A nanobody against a Rhodoferax DUF4254 protein

The site on this DUF4254 domain-containing protein from Rhodoferax sp. posed a problem of mixed chemistry. Its helices present aromatic and aliphatic side chains among charged ones, most of them acidic, so a binder has to cover nonpolar surface without burying charges that lack a partner. All structures here were computed, and each effect came from comparing predicted interfaces, with nothing measured.

The target sequence was: MQATADDISAFEAAKDCLAYWIDIHNGMIADECGAPMPDIDLLASLRSERSKLARLRAALHISDSAEIARVLGEYGEMLSVWRDQHHPLAA

The starting nanobody was: QVQLVESGGGLVQAGGSLRLSCAASERAFSKFNMGWFRQAPGKEREFVAAISWLLGSTDYADSVKGRFTISRDNNKNTISLQMNSLKPEDTAVYYCAATYSLDLTSLLGGDLHWGQGTQVTVSS

Predicted structure:
């Protein structure tokens, strides 16, 4: 099966979305490590989720269009909501 | 350590309603999927309902669908379980539970943080 320009775009967008979620987790881990009384169980869970995201990103193949669409739909929706919650309100 | 405190349990007649609440610390509430489990005497603890931290997505055990509603109140850092059309079979200790994940499947198979439980008794 030949990859189209749209297929390449979707694949790159899915990988970028997962990379954004990995970076968000890096930030949450750093914030918790810097807290006065870090929650060890939360840190373990954040690190575990970051690892799952990294494995998903590494396993993603350009030929698996269903998985690419699933990642864009699910992780993209979550990313949009997360950004809205962390986006300063326009004056 | 995350701390979860349940309230709202009690005795109610069959067909009645009851609302449970679970309070969490700000960090636990803002980053944890949360839910309710219950345990009747002589039985294993079973899943009742869950709500996700980011999307607010919900899931319910088949036995409570249509009768119970889970919700979250970000102003009070609480989740609630509205229990309608209660049956004697709903009698149990109800436990609040929490864990971090991007989706709800973690509440079904992950390491959970537990509250102390609140007794619900439904008399016939």
């Amino acid at each position: 099966m030949q990859a189209t320009a749209d297929d390449i775009s979707a694949f790159e967008a899915a990988k970028d979305c997962l990379a954004y979620w990995i970076d968000i987790h890096n930030g949450m881990i750093a914030d918790e490590c810097g807290a006065p009384m870090p929650d060890i169980d939360l840190l373990a869970s954040l690190r575990s989720e970051r690892s799952k995201l990294a494995r998903l990103r590494a396993a993603l193949h350009i030929s698996d269009s269903a998985e690419i669409a699933r990642v864009l739909g699910e992780y993209g929706e979550m990313l949009s909501v997360w950004r809205d919650q962390h986006h300063p309100l326009a004056a | 350590q995350v701390q979860l405190v349940e309230s709202g349990g009690g005795l109610v007649q069959a067909g009645g309603s009851l609302r449970l609440s679970c309070a969490a610390s700000e960090r636990a509430f803002s980053k944890f999927n949360m839910g309710w489990f219950r345990q009747a005497p002589g039985k294993e603890r079973e899943f009742v309902a869950a709500i996700s931290w980011l999307l607010g997505s919900t899931d319910y055990a088949d036995s409570v669908k249509g009768r119970f509603t889970i919700s979250r109140d970000n102003n009070k850092n609480t989740i609630s379980l509205q229990m309608n059309s209660l049956k004697p079979e709903d009698t149990a200790v109800y436990y609040c539970a929490a864990t971090y994940s991007l989706d709800l499947t973690s509440l079904l198979g992950g390491d959970l943080h537990w509250g102390q439980g609140t007794q619900v008794t439904v008399s016939s």

Residues are numbered sequentially along each chain, without an antibody numbering scheme. In the starting model, the binder's CDR1 loop used Arg27 to form a salt bridge with target Glu32. Leu54 and Leu55 of CDR2 lay against target Met78 and Val81, while Tyr100 and Leu102 of CDR3 met the surface around target His25 and Glu49. Each mutant was made from the best design so far.

Carrying Leu54Gly/Leu102Val, the nanobody was predicted to bind far more weakly than the starting design. Both leucines had rested on target Trp21 and Met78, with Leu54 also reaching Val81 and Trp82, and Leu102 reaching Leu53 and Tyr75. The mutant could not be placed reliably. Loss of nonpolar bulk was a likely cause, though the share of each substitution was unknown.

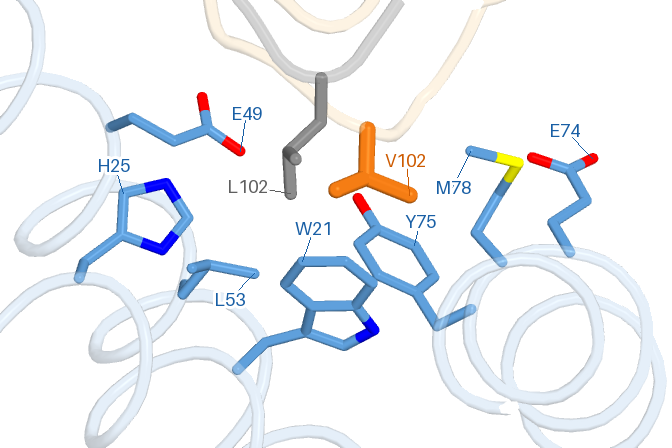
Leu102Val is shown with the old side chain in gray, the new one in orange, and target residues including Trp21, Leu53, Tyr75 and Met78 in blue. Throughout, dashed lines are the polar contacts of just the one model drawn; the discussion ignores those that don't recur across predictions.

With Lys31Val/Phe32Pro in CDR1, modelled binding deteriorated. Lys31 had lain against target Met28 and Leu42, and Phe32 had grazed Leu42. Neither replacement held a contact, although binder Gln1 now met target Asp41. Valine has less reach than lysine and proline restricts the backbone, so either could have loosened the loop's fit.

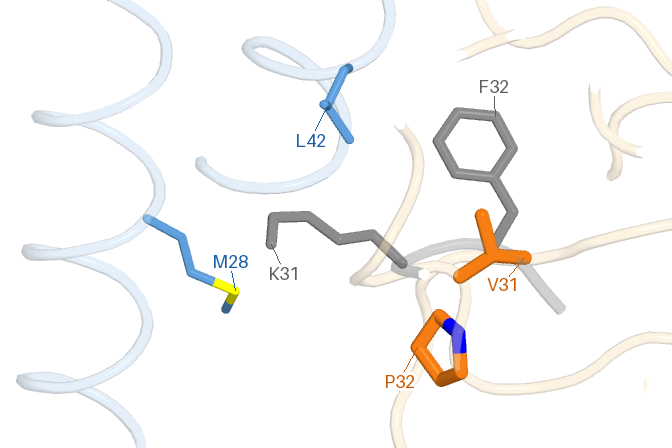
Lys31Val/Phe32Pro is shown beside target Met28 and Leu42.

The computed effect of Leu54Glu was strongly unfavorable. The leucine had sat among target Trp21, Met78, Val81 and Trp82, and with glutamate no dependable binding pose emerged. That patch probably offered a carboxylate nothing to repay the cost of shedding its water.

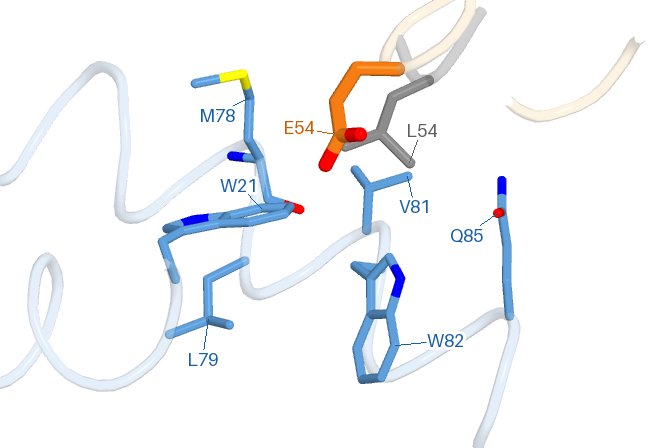
Leu54Glu is overlaid on the earlier pose, near target Trp21, Met78, Val81 and Trp82.

Phe32Val/Ser101Tyr was expected to weaken binding greatly. Phe32 in CDR1 had only brushed target Leu42, as Ser101 in CDR3 had brushed Glu49, yet the mutant's position on the target became uncertain. Such light contacts did not explain so large a loss.

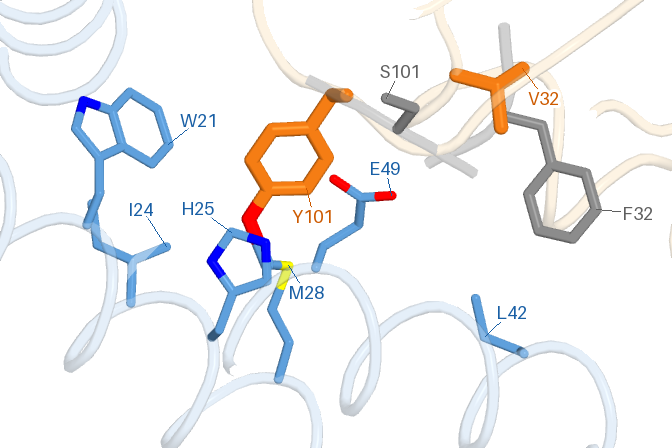
Phe32Val/Ser101Tyr is shown with target residues including Trp21, His25, Leu42 and Glu49.

With Leu54Phe, the design was predicted to be a weaker binder. The ring touched the same target residues as the leucine, namely Trp21, Met78, Val81 and Trp82. Neighboring Leu55 lost target Glu77, while binder Val2 and Arg27 gained contacts with target Asp41 and Asp39, respectively. This suggested that shape mattered at position 54 as well as nonpolar character.

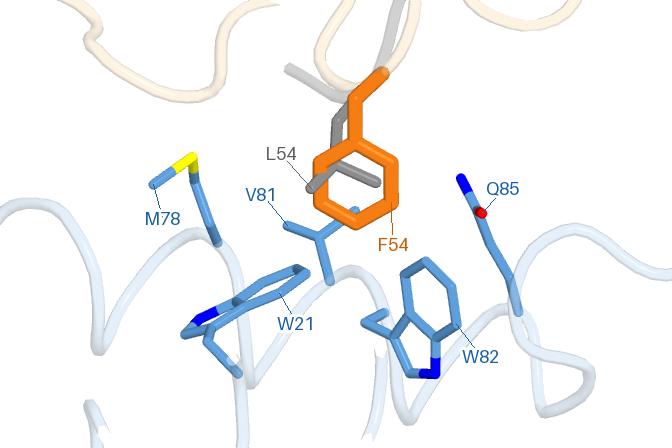
Leu54Phe is shown among target Trp21, Met78, Val81, Trp82 and Gln85.

For Phe32Tyr/Leu102Arg, predicted binding deteriorated sharply. Phe32 had been marginal to the interface, but Leu102 had been set among target Trp21, His25, Glu49, Leu53, Tyr75 and Met78. No credible complex remained. A charge in those largely nonpolar surroundings was a plausible cause, even with Glu49 nearby, but arginine was not tested alone.

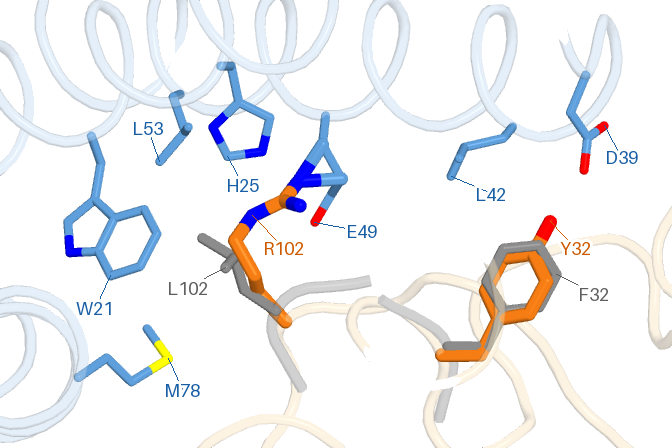
Phe32Tyr/Leu102Arg is shown with target residues including Trp21, His25, Glu49 and Met78.

The modelled effect of Ser30Asn/Thr105Ser was favorable. Neither position, in CDR1 and CDR3 respectively, touched the target consistently before or after. Elsewhere, binder Trp53 gained contact with target Trp82, and binder Lys31 lost target Leu42. The benefit may have been indirect, and the contacts left it unexplained. Both substitutions were carried forward in the new best design so far.

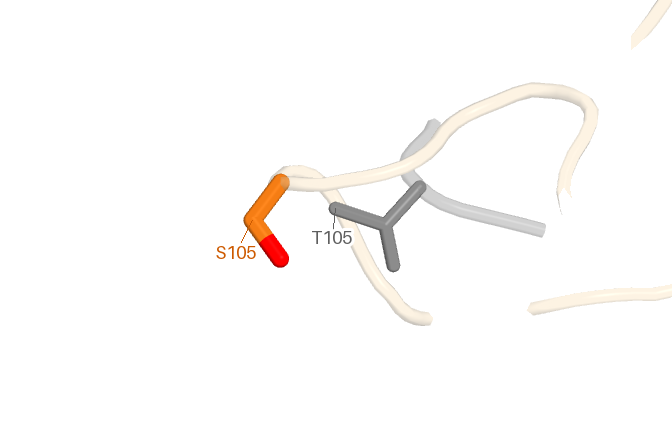
Thr105Ser is shown in an overlay of the two binders, with no target residue close enough to draw.

Leu54Ile/Leu55Phe/Tyr100His/Asp103Ser was expected to weaken binding severely. The CDR2 leucines had covered the area around target Met78, and Tyr100 had hydrogen-bonded to target His25 while lying along Ser45, Leu46 and Glu49. Asp103 had no regular partner. The mutant found no reliable pose, perhaps because both loops were reshaped at once.

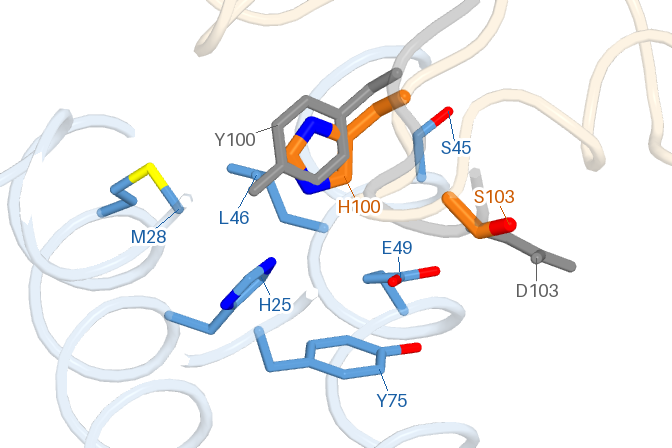
Tyr100His and Asp103Ser are shown with target residues including His25, Leu46, Glu49 and Tyr75.

Carrying Leu104Gly, the nanobody was predicted to bind about as well as the best design so far. This CDR3 leucine had touched target Glu74 and Met78, and glycine kept neither contact. That packing apparently contributed little overall. The substitution was not retained.

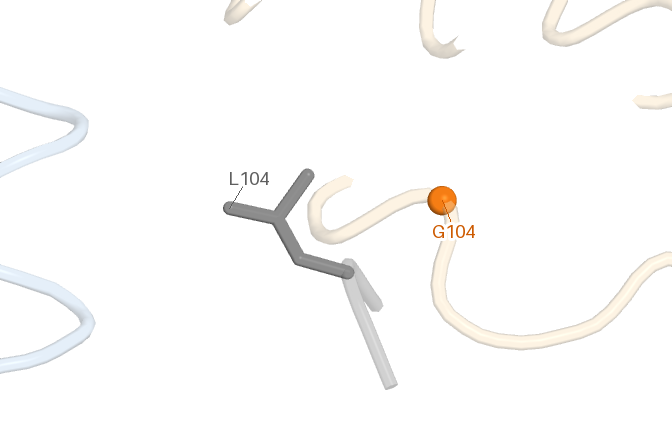
Leu104Gly is shown in an overlay of the two binders, with no target residue near enough to appear.

With Phe29Ala/Ser52Asn, computed binding declined. Position 29 in CDR1 made no lasting contact in either form, and position 52 in CDR2 went from none to a graze of target Met78. Binder Asn30 gained target Met28, and Ser101 formed hydrogen bonds to target Glu49 and Lys52. However, binder Lys31, Trp53 and Leu55 lost target Met28, Trp82 and Val81, respectively, which may have outweighed the gains.

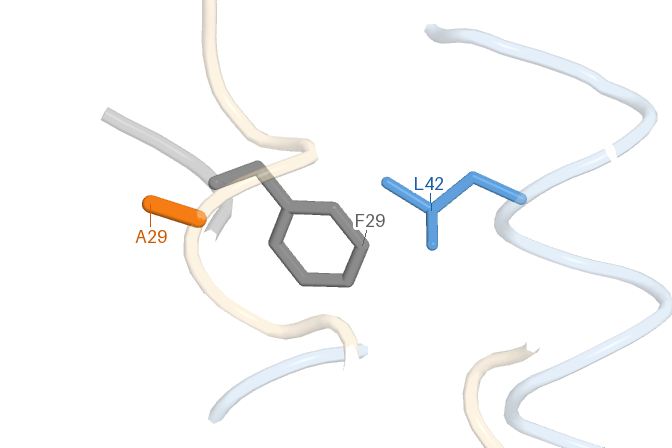
Phe29Ala is shown beside target Leu42.

The predicted effect of Phe29Leu/Leu55Ile/Tyr100Gly/Leu102Gly was unfavorable. The binder took a different pose, in which Ile55 occupied much of the surface that Leu102 had covered, including target Trp21, Leu53, Tyr75 and Met78. Gly100 only skimmed the helix around target Ser45, Gly102 made a backbone hydrogen bond to target Lys52, and position 29 stayed unengaged. The rearrangement seemingly could not make up for the missing CDR3 side chains.

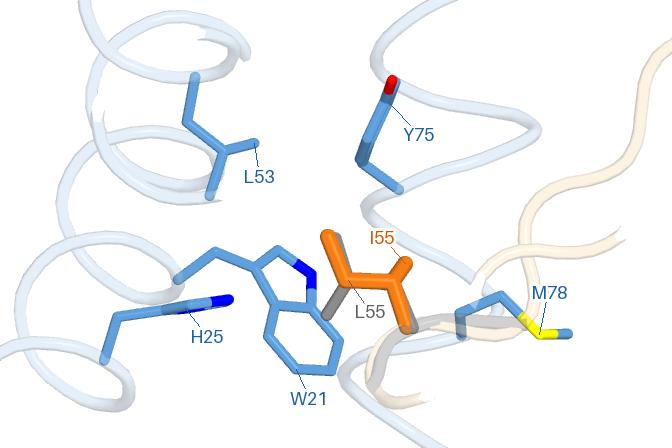
Leu55Ile is shown with the earlier binder laid onto the mutant's pose, among target Trp21, His25, Leu53, Tyr75 and Met78.

Lys31His/Leu54Thr/Leu55Asn/Ser101Glu was expected to weaken binding by a wide margin. Lys31 had touched target Met28, the leucines had shared target Met78, and Ser101 had lain just within reach of target Glu49. The mutant had no trustworthy placement. A more polar CDR2 and repulsion between the glutamates were both possible reasons.

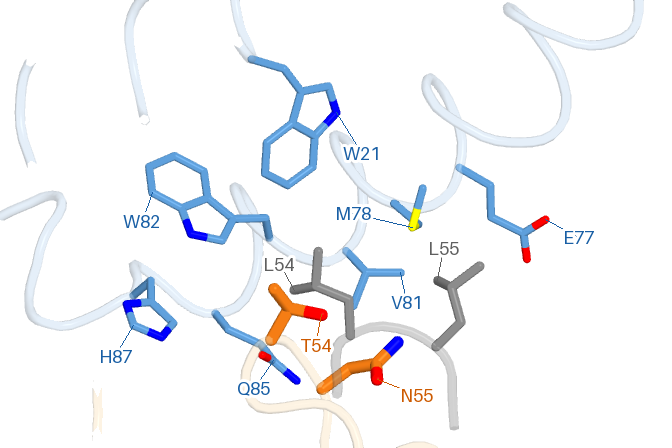
Leu54Thr and Leu55Asn are shown with target residues including Trp21, Met78, Val81 and Trp82.

Carrying Phe29Ala/Lys31Pro/Ser52Asn/Leu107Met, the design was predicted to be a stronger binder. Ala29 settled against target Met28 and Leu46, where phenylalanine had made no stable contact, while Pro31 gave up the lysine's contact with Met28. Asn52 grazed target Met78, and position 107 in CDR3 remained outside the interface. Binder Val2 and Arg27 gained target Leu42, and Val2 made a backbone hydrogen bond to target Asp39. In exchange, binder Trp53 and Leu55 lost target Trp82 and Val81, and Tyr100 lost its hydrogen bond to target His25.

Phe29Ala/Ser52Asn alone had been unfavorable on the same background, so Lys31Pro, Leu107Met or both made the difference. One reading was that proline reshaped CDR1 and brought the alanine to the target. All four substitutions were carried forward.

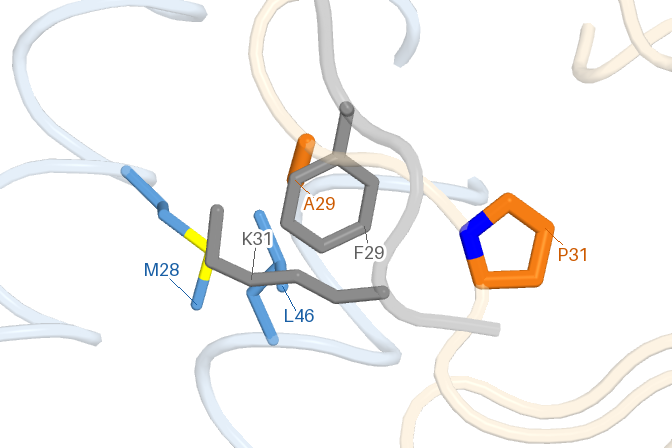
Phe29Ala and Lys31Pro are shown in an overlay of the two binders, beside target Met28 and Leu46.

With Leu55Tyr, modelled binding fell below that of the best design so far. Tyrosine kept the leucine's contacts with target Glu77 and Met78 and added Glu74. The larger ring may have fitted poorly at this acidic edge, but the contacts gave no clear reason.

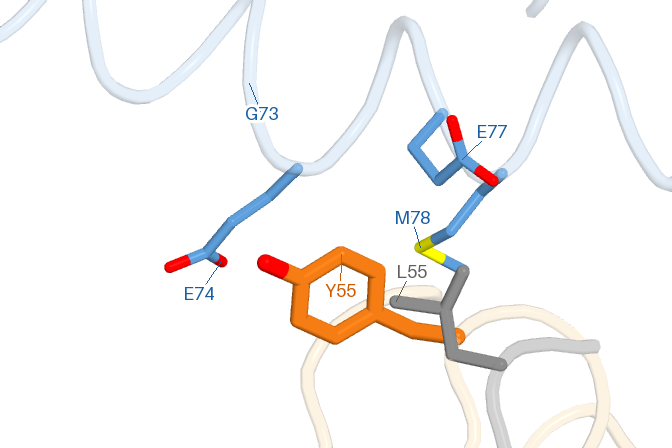
Leu55Tyr is shown with target Gly73, Glu74, Glu77 and Met78.

The computed effect of Trp53Leu in the binder's CDR2 was favorable. The tryptophan no longer had a consistent target contact in this background, and leucine made none either, so direct packing did not explain the gain. A smaller side chain may have let the loop settle more easily. The substitution joined the best design so far.

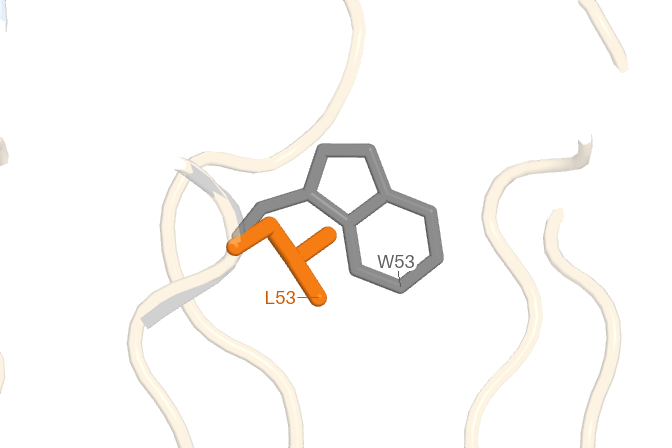
Trp53Leu is shown with no target residue close enough to draw.

Phe32Tyr was expected to leave binding essentially as it was. By this stage Phe32 lay against target Trp21 and Met28. Tyrosine kept Trp21 and exchanged Met28 for packing and a hydrogen bond with His25, while binder Ala28 gained a backbone hydrogen bond to target Glu32. The trade appeared even, and phenylalanine was retained.

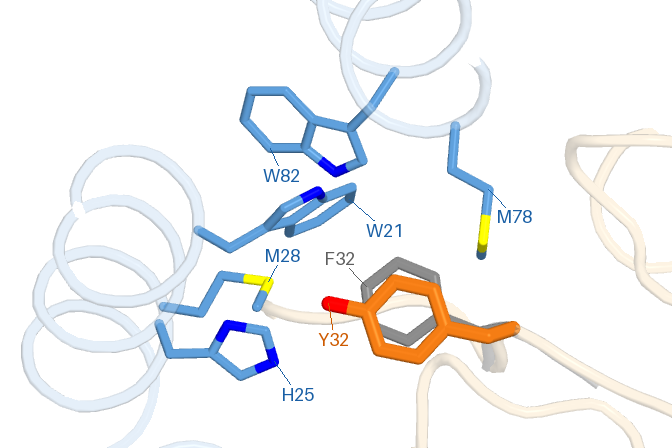
Phe32Tyr is shown with target Trp21, His25, Met28, Met78 and Trp82.

Bearing Arg27Val/Ala29Ile/Leu55Phe/Leu102Gly, the nanobody was predicted to be a far weaker binder. The substitutions removed the arginine that paired with target Glu32 and the leucine that covered target Trp21, Leu53, Tyr75 and Met78. They also enlarged the side chains facing target Met28 and Glu77. No convincing pose resulted, and the loss could not be assigned to any one change.

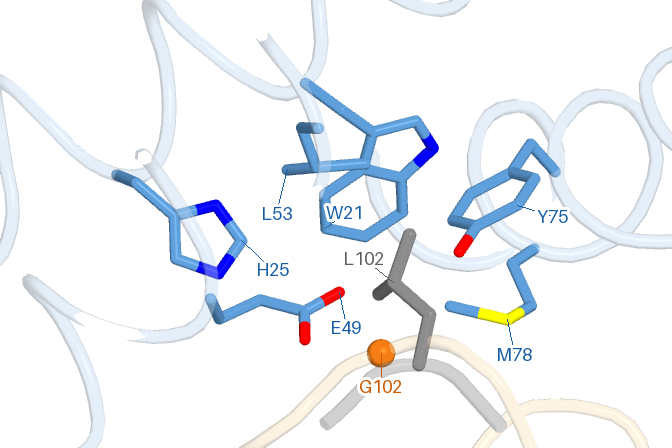
Leu102Gly is shown among target Trp21, His25, Glu49, Leu53, Tyr75 and Met78.

For Tyr100Met in CDR3, predicted binding deteriorated. Methionine touched target Leu42, Ser45 and Leu46 just as tyrosine had, and binder Ala29 gained Leu42. Since the partners were unchanged, the difference may have lain in how well a rigid, flat ring covered that helix compared with a flexible chain.

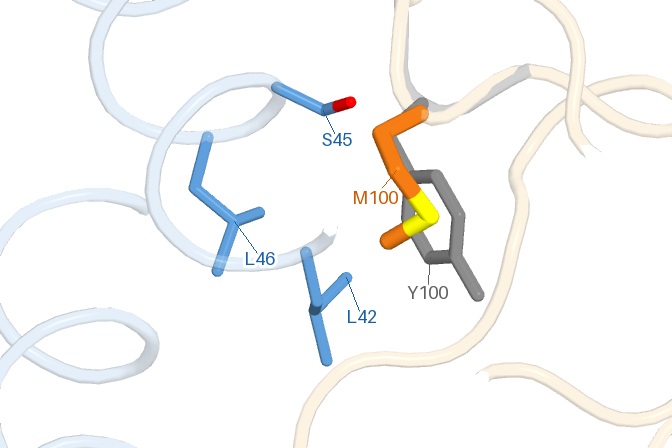
Tyr100Met is shown against target Leu42, Ser45 and Leu46.

The best design overall carried Phe29Ala/Ser30Asn/Lys31Pro/Ser52Asn/Trp53Leu/Thr105Ser/Leu107Met. It was predicted to bind far better than the starting nanobody, and its interface was modelled with confidence.

Its sequence was: QVQLVESGGGLVQAGGSLRLSCAASERAANPFNMGWFRQAPGKEREFVAAINLLLGSTDYADSVKGRFTISRDNNKNTISLQMNSLKPEDTAVYYCAATYSLDLSSMLGGDLHWGQGTQVTVSS

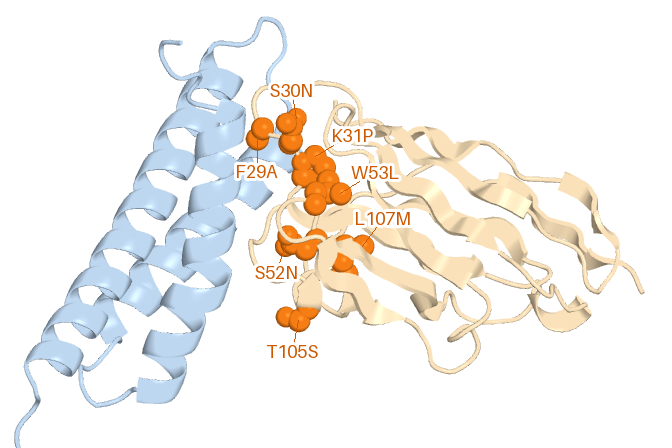
The whole complex is shown with the target in pale blue, the binder in pale orange, and side chains that differ from the start as orange spheres.

Taken together, the predictions favored leucines at binder positions 54 and 102, covering the nonpolar surface around target Trp21 and Met78. Leu54 was preferred to both glutamate and phenylalanine, and every mutant that replaced Leu102 fared worse, although none changed it alone. Leucine was preferred to tyrosine at 55, and tyrosine to methionine at 100. In CDR1, the favored arrangement had a small Ala29 against target Met28 and Leu46, accompanied by Pro31, with either phenylalanine or tyrosine at 32. Away from direct contact, leucine was preferred to tryptophan at binder position 53.

Polar contacts surrounded this core in the best model, though their separate contributions were untested. Binder Arg27 paired with target Glu32, Asp103 formed salt bridges with target Lys52 and Arg70, and Ser101 hydrogen-bonded to target Glu49 and Lys52. The predictions favored designs with this arrangement, and they argued against charging or shrinking the central leucines or replacing the CDR2 leucines at 54 and 55 with aromatic rings.